Designing a nanobody against ArsR

The target is the bacterial regulatory protein ArsR: MLEALLGTKNRELTLQYLLVFNEGYAREIAKYFDVSLPSIQNQLQHFEANGLALSKMSGRTKVYFLNPRYAFLEELTALLVKARSYYKPELKEKFEMQRKRPRRVGKPL

The starting nanobody, numbered sequentially along its chain like the target, is: QLQLVESGGGLVQAGGSMRLSCAASRNFEIFSTGWHRQAPGKQRELVAKIIGKVIVQADSVKGRFTISRDNTKNTVYLQMNSLKVEDTAVYYCAAVSYDEFGLYWGQGTQVTVSS

Structure prediction before any mutation:
């Protein structure tokens, strides 16, 4: 929907994932959309380098989330919500149900 | 430091209504707040959240659930109408604060919808 503005479909999908699911790491996002891991890693690194995303370590995994101090985040959110309303049903449904790996034994919610 | 306390869950008959509340620590400016739910045997899923002035909502609850926020009380509400058995889940409040970056979760409140 927003490729003309964002440049790539994967960039749009990565932003939608972080928006809807609050956080994500490269491998889960790549698997979720069936796209290459390097492509998602590049998008996440680009977002962090430019202040759109922040990251923190959870064990050995780098977890990304949208930066609440990004100046245009509210406007970007509104655009992403609008764009998602035009997605085909199959893609739209991916943002209604989250299929994450089960949490490891002993981890808090 | 940020603490979230959910309330309002319980047992309700199908077709009924229920209102959930989530109060955040008073000394925090909340950027994003909302609700997720986890049904038995399923993954946690977004229900609704507010980011600034923008509402993000799952299609499965559109028209039935309404999220609102009272900034003077640092409280977010989820009004749930026309409840269905498939709405049975533990409902979790989640928030992101401007004061401390990070995603914070409440302990959860059980909502059970009986037929």
């Amino acid at each position: 929907m927003l490729e003309a503005l964002l440049g790539t479909k994967n960039r749009e999908l990565t932003l939608q994932y972080l928006l809807v699911f609050n956080e994500g790491y490269a491998r889960e996002i790549a698997k979720y959309f069936d796209v290459s891991l390097p492509s998602i890693q590049n998008q996440l690194q680009h977002f962090e380098a430019n202040g759109l995303a922040l990251s923190k370590m959870s064990g050995r995994t780098k977890v990304y989330f949208l930066n609440p101090r990004y100046a245009f985040l509210e406007e970007l959110t509104a655009l992403l919500v609008k764009a998602r309303s035009y997605y085909k049903p199959e893609l739209k449904e991916k943002f209604e149900m989250q299929r994450k790996r089960p949490r490891r034994v002993g981890k808090p919610l | 430091q940020l603490q979230l306390v959910e309330s309002g869950g319980g047992l309700v008959q199908a077709g009924g209504s229920m209102r959930l509340s989530c109060a955040a620590s008073r000394n925090f400016e909340i950027f994003s707040t909302g609700w997720h739910r986890q049904a038995p045997g399923k993954q946690r899923e977004l229900v609704a959240k507010i980011i600034g002035k923008v509402i993000v909502q799952a299609d499965s609850v559109k028209g039935r659930f309404t999220i609102s926020r009272d900034n003077t009380k640092n409280t977010v509400y989820l009004q749930m109408n026309s409840l269905k058995v498939e709405d049975t889940a533990v409902y979790y409040c989640a928030a992101v604060s401007y004061d401390e970056f990070g995603l914070y979760w409440g302990q959860g409140t059980q909502v059970t919808v009986s037929s």

None of these binders was made or tested; all structures and binding effects are predictions.

Does the binder replacement G102L give ArsR a stronger partner than the starting design? No, a weaker one is predicted, so G102 stays. The glycine only grazes target F65, and with leucine the binder cannot be placed reliably. This turn of the CDR3 loop may need glycine's small size or flexibility.

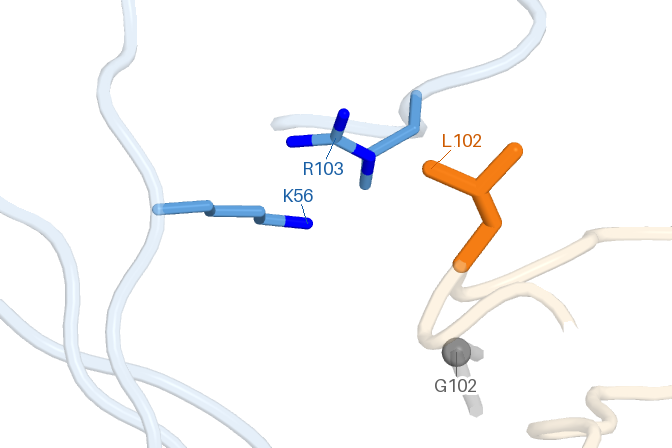
G102L near target K56 and R103, with the old side chain gray, the new one orange and target residues blue. Only one of the repeated predictions is pictured each time, with dashes for its possible hydrogen bonds; only those that persist from model to model count as bonds in the text.

Do I51R and V96W together make this a weaker binder? Yes, far weaker in the prediction, and both are dropped. Binder I51 rests against target L19 and T77, and V96 brushes target P68; the variant has no dependable placement. A charge beside a nonpolar patch or an oversized ring could be responsible.

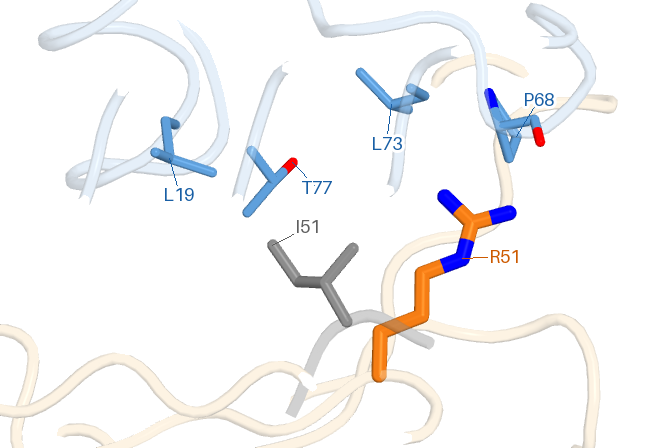
I51R overlaid on the earlier pose, with target L19, P68, L73 and T77.

In which direction do K53D and L103K shift affinity? Predicted affinity drops sharply, so neither is kept. Binder K53 lies against target E74 and hydrogen-bonds to it through its own backbone, while L103 meets target N22 and E23. The new contacts are uncertain, but aspartate might repel E74, and lysine may substitute poorly for leucine's branched hydrocarbon.

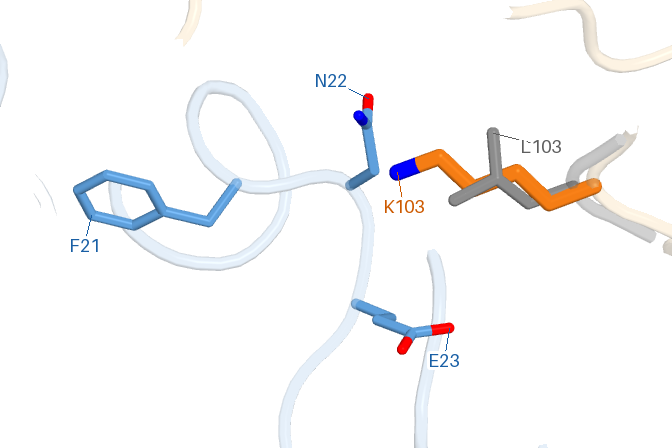
L103K overlaid on the earlier pose, with target F21, N22 and E23.

Would F31L with I51A give the target a stronger partner? No, the pair is computed to be weaker and is set aside. Binder F31 covers target P68 and L73, and I51 contacts target L19 and T77. Both replacements remove nonpolar surface, which may explain why no clear binding arrangement emerges.

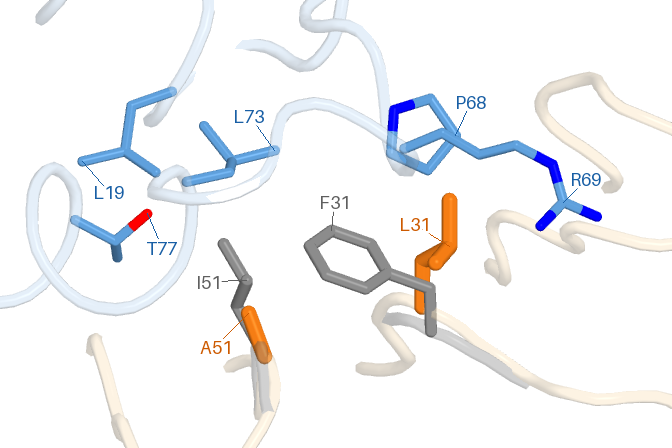
F31L and I51A overlaid on the earlier pose, with target L19, P68, L73 and T77.

Is the binder weaker with I30G and V96T? It is predicted to be stronger, in fact, and becomes the best design so far. Binder I30 has no steady contact, whereas G30 grazes target P68. Binder V96 only brushes that proline, but T96 sits against both it and target F65.

The whole binder also shifts: its I51 gains target L73, while its F31 leaves target P68 and L73. The benefit may come from this reseating, and neither replacement can be credited alone.

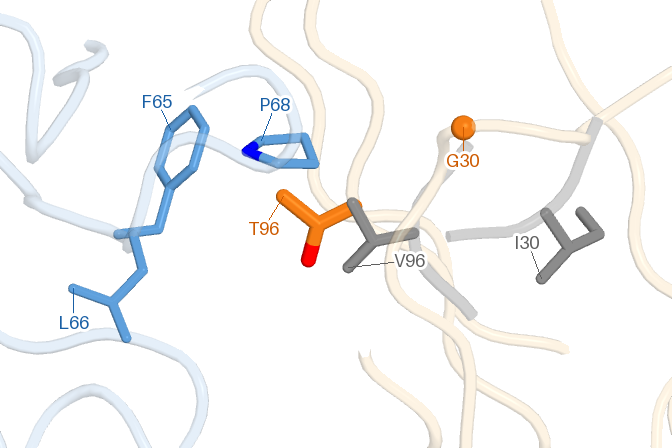
V96T and I30G with target F65, L66 and P68.

Which way does G52A move affinity? Downward, by prediction, so G52 remains. This CDR2 glycine lightly touches target E74, and the alanine variant has no reliable placement. Trouble from a single methyl group suggests tight space or a backbone shape that favors glycine.

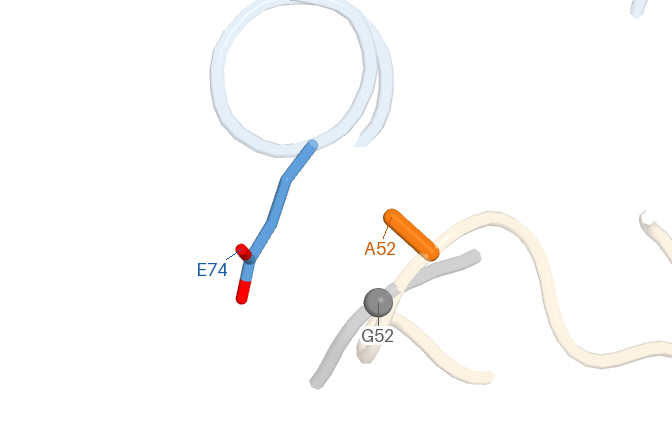
G52A beside target E74.

Does K53Y make a stronger partner than the best design so far? No, an about equivalent one is predicted, and K53 stays. Tyrosine preserves the contact and backbone hydrogen bond with target E74 and adds a hydrogen bond to target E75; binder I51 also reaches E74. These additions bring no clear gain, which the contacts alone do not explain.

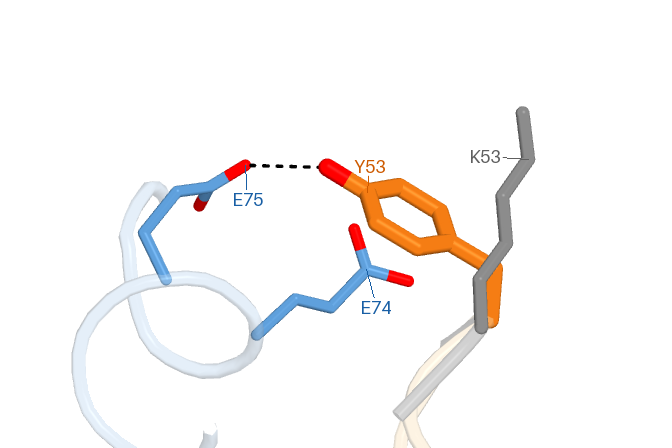
K53Y with target E74 and E75.

Could you tell whether F101G weakens the binder? Predicted binding strengthens instead, and G101 is carried forward. The phenylalanine leans on target L54, whereas glycine only skims target K56 and F65. However, binder L103 now settles against those same residues, and binder H36 meets target F21. Removing the ring may let its neighbors fit more closely.

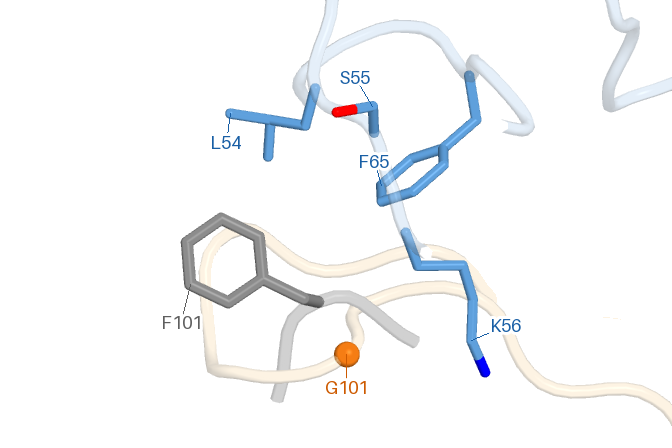
F101G with target L54, S55, K56 and F65.

Where does L103S send affinity? Steeply downward in the prediction, so leucine is retained. Binder L103 lies against target E23, K56 and F65, with a hydrogen bond from its backbone to K56. Serine leaves the binder's position unresolved, probably because it is too short and polar to cover the aromatic ring and the carbon stems of the charged residues.

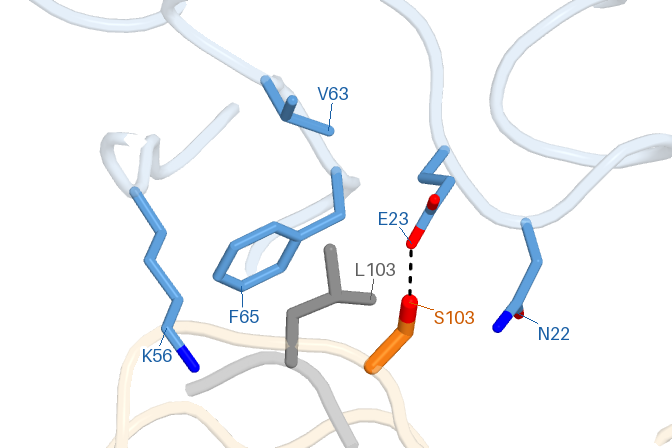
L103S with target N22, E23, K56, V63 and F65.

Do G52F and L103T offer ArsR a stronger partner? No, a much weaker one is expected, and both are discarded. No trustworthy arrangement replaces the light touch of binder G52 on target E74 or the contacts of L103 with target E23, K56 and F65. Phenylalanine may crowd one site while threonine underfills the other.

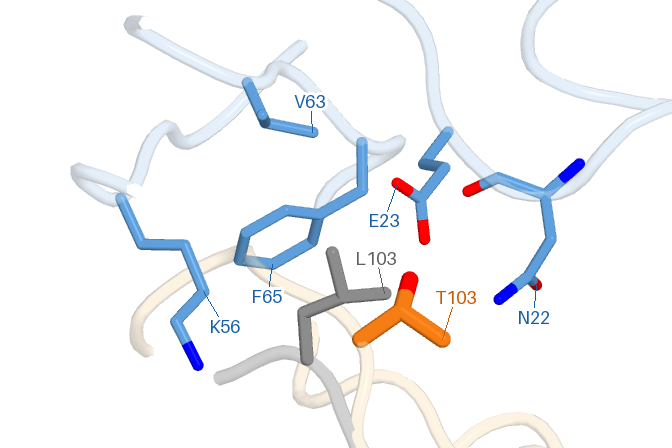
L103T overlaid on the earlier pose, with target E23, K56 and F65.

Does combining G101Y with L103R weaken binding? Yes, greatly, according to the prediction, so neither is adopted. Binder G101 and L103 both border target K56 and F65, and the variant cannot be positioned with confidence. Tyrosine restores a ring where losing one helped, and arginine may be repelled by target K56.

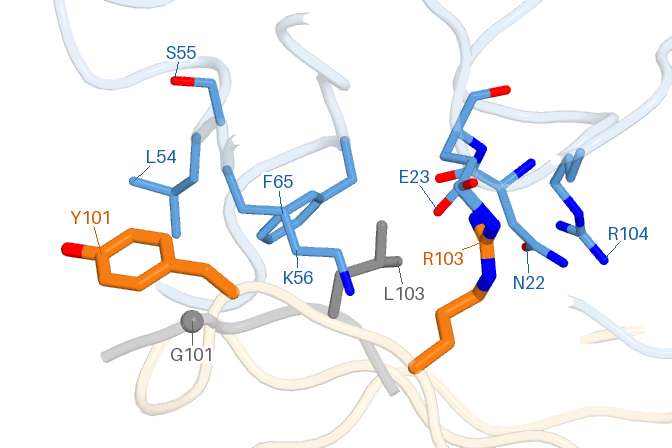
L103R and G101Y with target E23, L54, K56 and F65.

In which direction does Y98A shift affinity? Upward, as computed, and A98 joins the best design so far. Both tyrosine and alanine lie against target R69, so the ring seems unnecessary for that contact. The contacts do not reveal why the smaller residue does better.

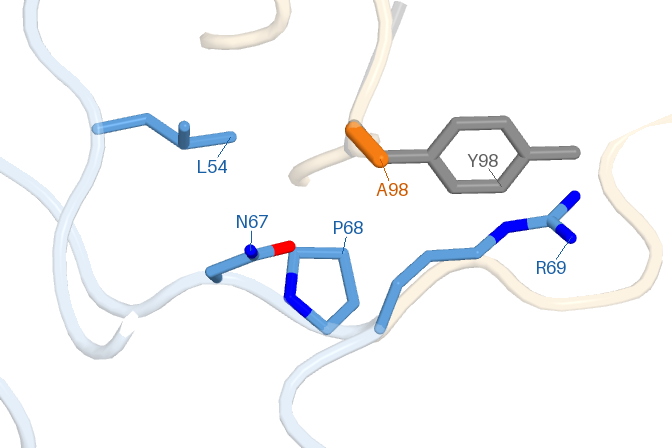
Y98A with target L54, N67, P68 and R69.

Is a binder carrying G52S and G102W a stronger partner? No, it is predicted to be far weaker, and both glycines stay. Binder G52 grazes target E74 and G102 grazes target F65, while the variant's contacts cannot be assigned reliably. Each position has already fared worse when enlarged alone, so both may need glycine's compactness or backbone freedom.

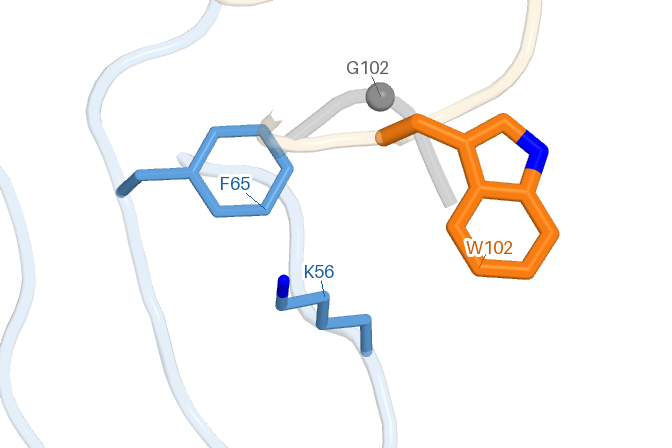
G102W with target K56 and F65.

Does V54S make the binder weaker? Yes, modelled binding weakens, so V54 is kept. Valine contacts target E74 and T77, but serine holds only E74. The branched nonpolar side chain probably suits the methyl group of T77 better than a small hydroxyl-bearing one does.

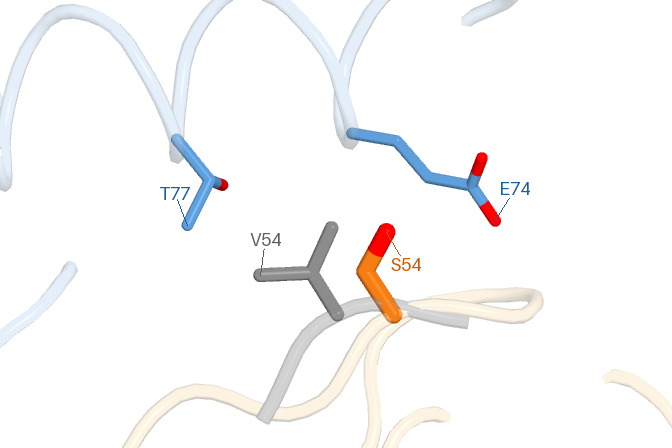
V54S with target E74 and T77.

Which way does L103T alone move affinity? Predicted affinity falls, and L103 stays. Leucine's close fit with target E23, K56 and F65 gives way to glancing contacts with target N22, E23 and K56. Binder W105 also loses its contact with N22 and its hydrogen bond to E23.

Binder H36 trades packing against target N22 for a hydrogen bond, and binder V54 and V56 gain target A78 and L19, respectively, apparently without compensating. The larger loss in the earlier pairing suggests that G52F does harm of its own, although that design lacks Y98A.

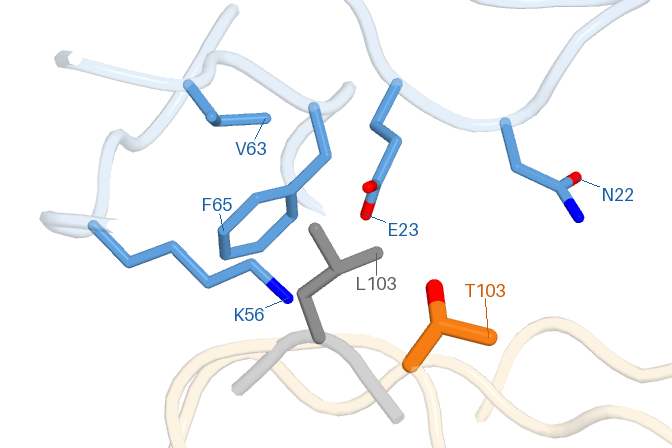
L103T with target N22, E23, K56, V63 and F65.

Would I51L and A94L give the target a stronger partner? No, a far weaker one is computed, and the pair is dropped. Binder I51 nestles against target L73 and T77, and A94 just reaches target N22; the variant has no convincing placement. Altered branching at 51 or added bulk at 94 could spoil the fit, and this trial cannot separate them.

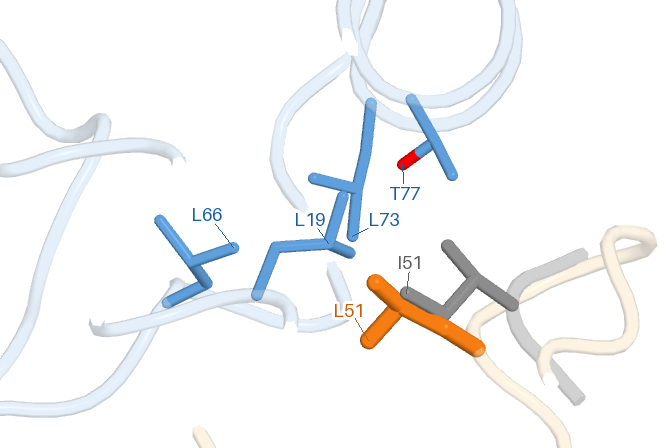
I51L with target L19, L66, L73 and T77.

Do S97F and L103N leave the binder weaker? Yes, by a large predicted margin, so neither is retained. Binder S97 skims target L54, F65 and P68, and phenylalanine merely skims the latter two. Binder N103 contacts target N22 and hydrogen-bonds to its backbone and to target E23, but gives up leucine's hold on target K56 and F65.

Binder W105 loses its hydrogen bond to E23, while binder V54 gains target A78, and binder T96 and A98 gain target P68. The new interactions seem a poor exchange for leucine's packing, though S97F may share the blame.

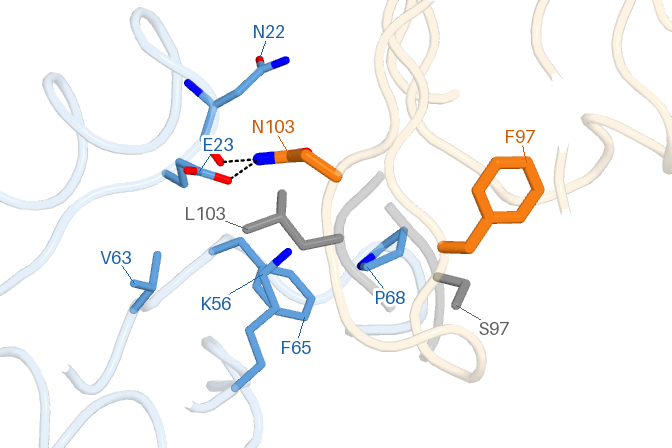
L103N and S97F with target N22, E23, K56, F65 and P68.

Where do F28I and S32I take affinity? Upward in the prediction, and both are kept. Neither residue at binder position 28 contacts the target steadily. Binder S32 only brushes target P68 and L73, whereas I32 fits against both. Covering this nonpolar patch is a plausible source of the gain, but an indirect effect of F28I cannot be excluded.

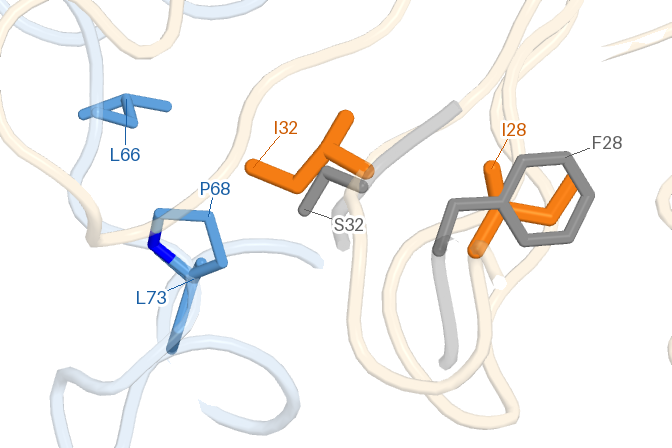
S32I and F28I with target L66, P68 and L73.

The best design overall carries F28I, I30G, S32I, V96T, Y98A and F101G. It has a confidently modelled interface and is predicted to bind far better than the starting nanobody.

Its sequence is: QLQLVESGGGLVQAGGSMRLSCAASRNIEGFITGWHRQAPGKQRELVAKIIGKVIVQADSVKGRFTISRDNTKNTVYLQMNSLKVEDTAVYYCAATSADEGGLYWGQGTQVTVSS

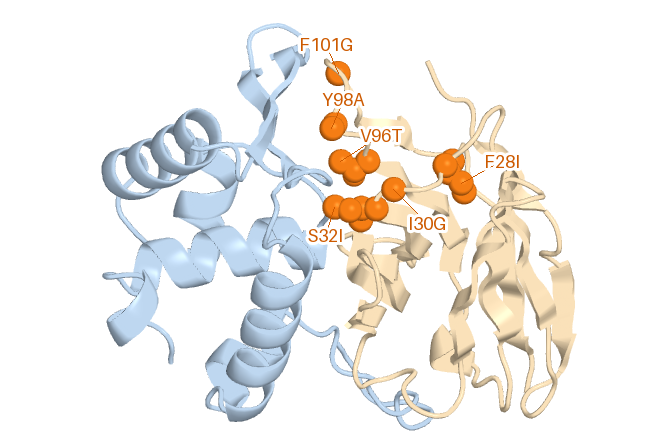
The final complex, with the target pale blue, the binder pale orange and side chains that differ from the start as orange spheres.

For ArsR, the predictions favor medium-sized, mostly nonpolar side chains at the main contacts. The clearest case is binder L103 against target E23, K56 and F65: every variant with a polar or charged residue there fares worse, including serine and threonine tried alone. The favored design also sets I32 against target P68 and L73, T96 against target F65 and P68, I51 against target L73 and T77, and V54 against target E74 and T77.

Polar contacts accompany this packing in the final model. Binder H36 hydrogen-bonds to the backbone of target V20, K49 to target N22 and the backbone of target L19, and W105 to target E23, while binder D59 forms a salt bridge with target K92. These binder positions are never varied, so their importance is untested. Binder position 53 bonds to target E74 through its backbone and accepts lysine or tyrosine.

Elsewhere in the binder's loops, the predictions favor small residues: glycine at 52, 101 and 102, and alanine at 98. They argue against adding bulk at those positions, and against trading the branched nonpolar side chains at 54 and 103, and probably 51, for small or polar ones.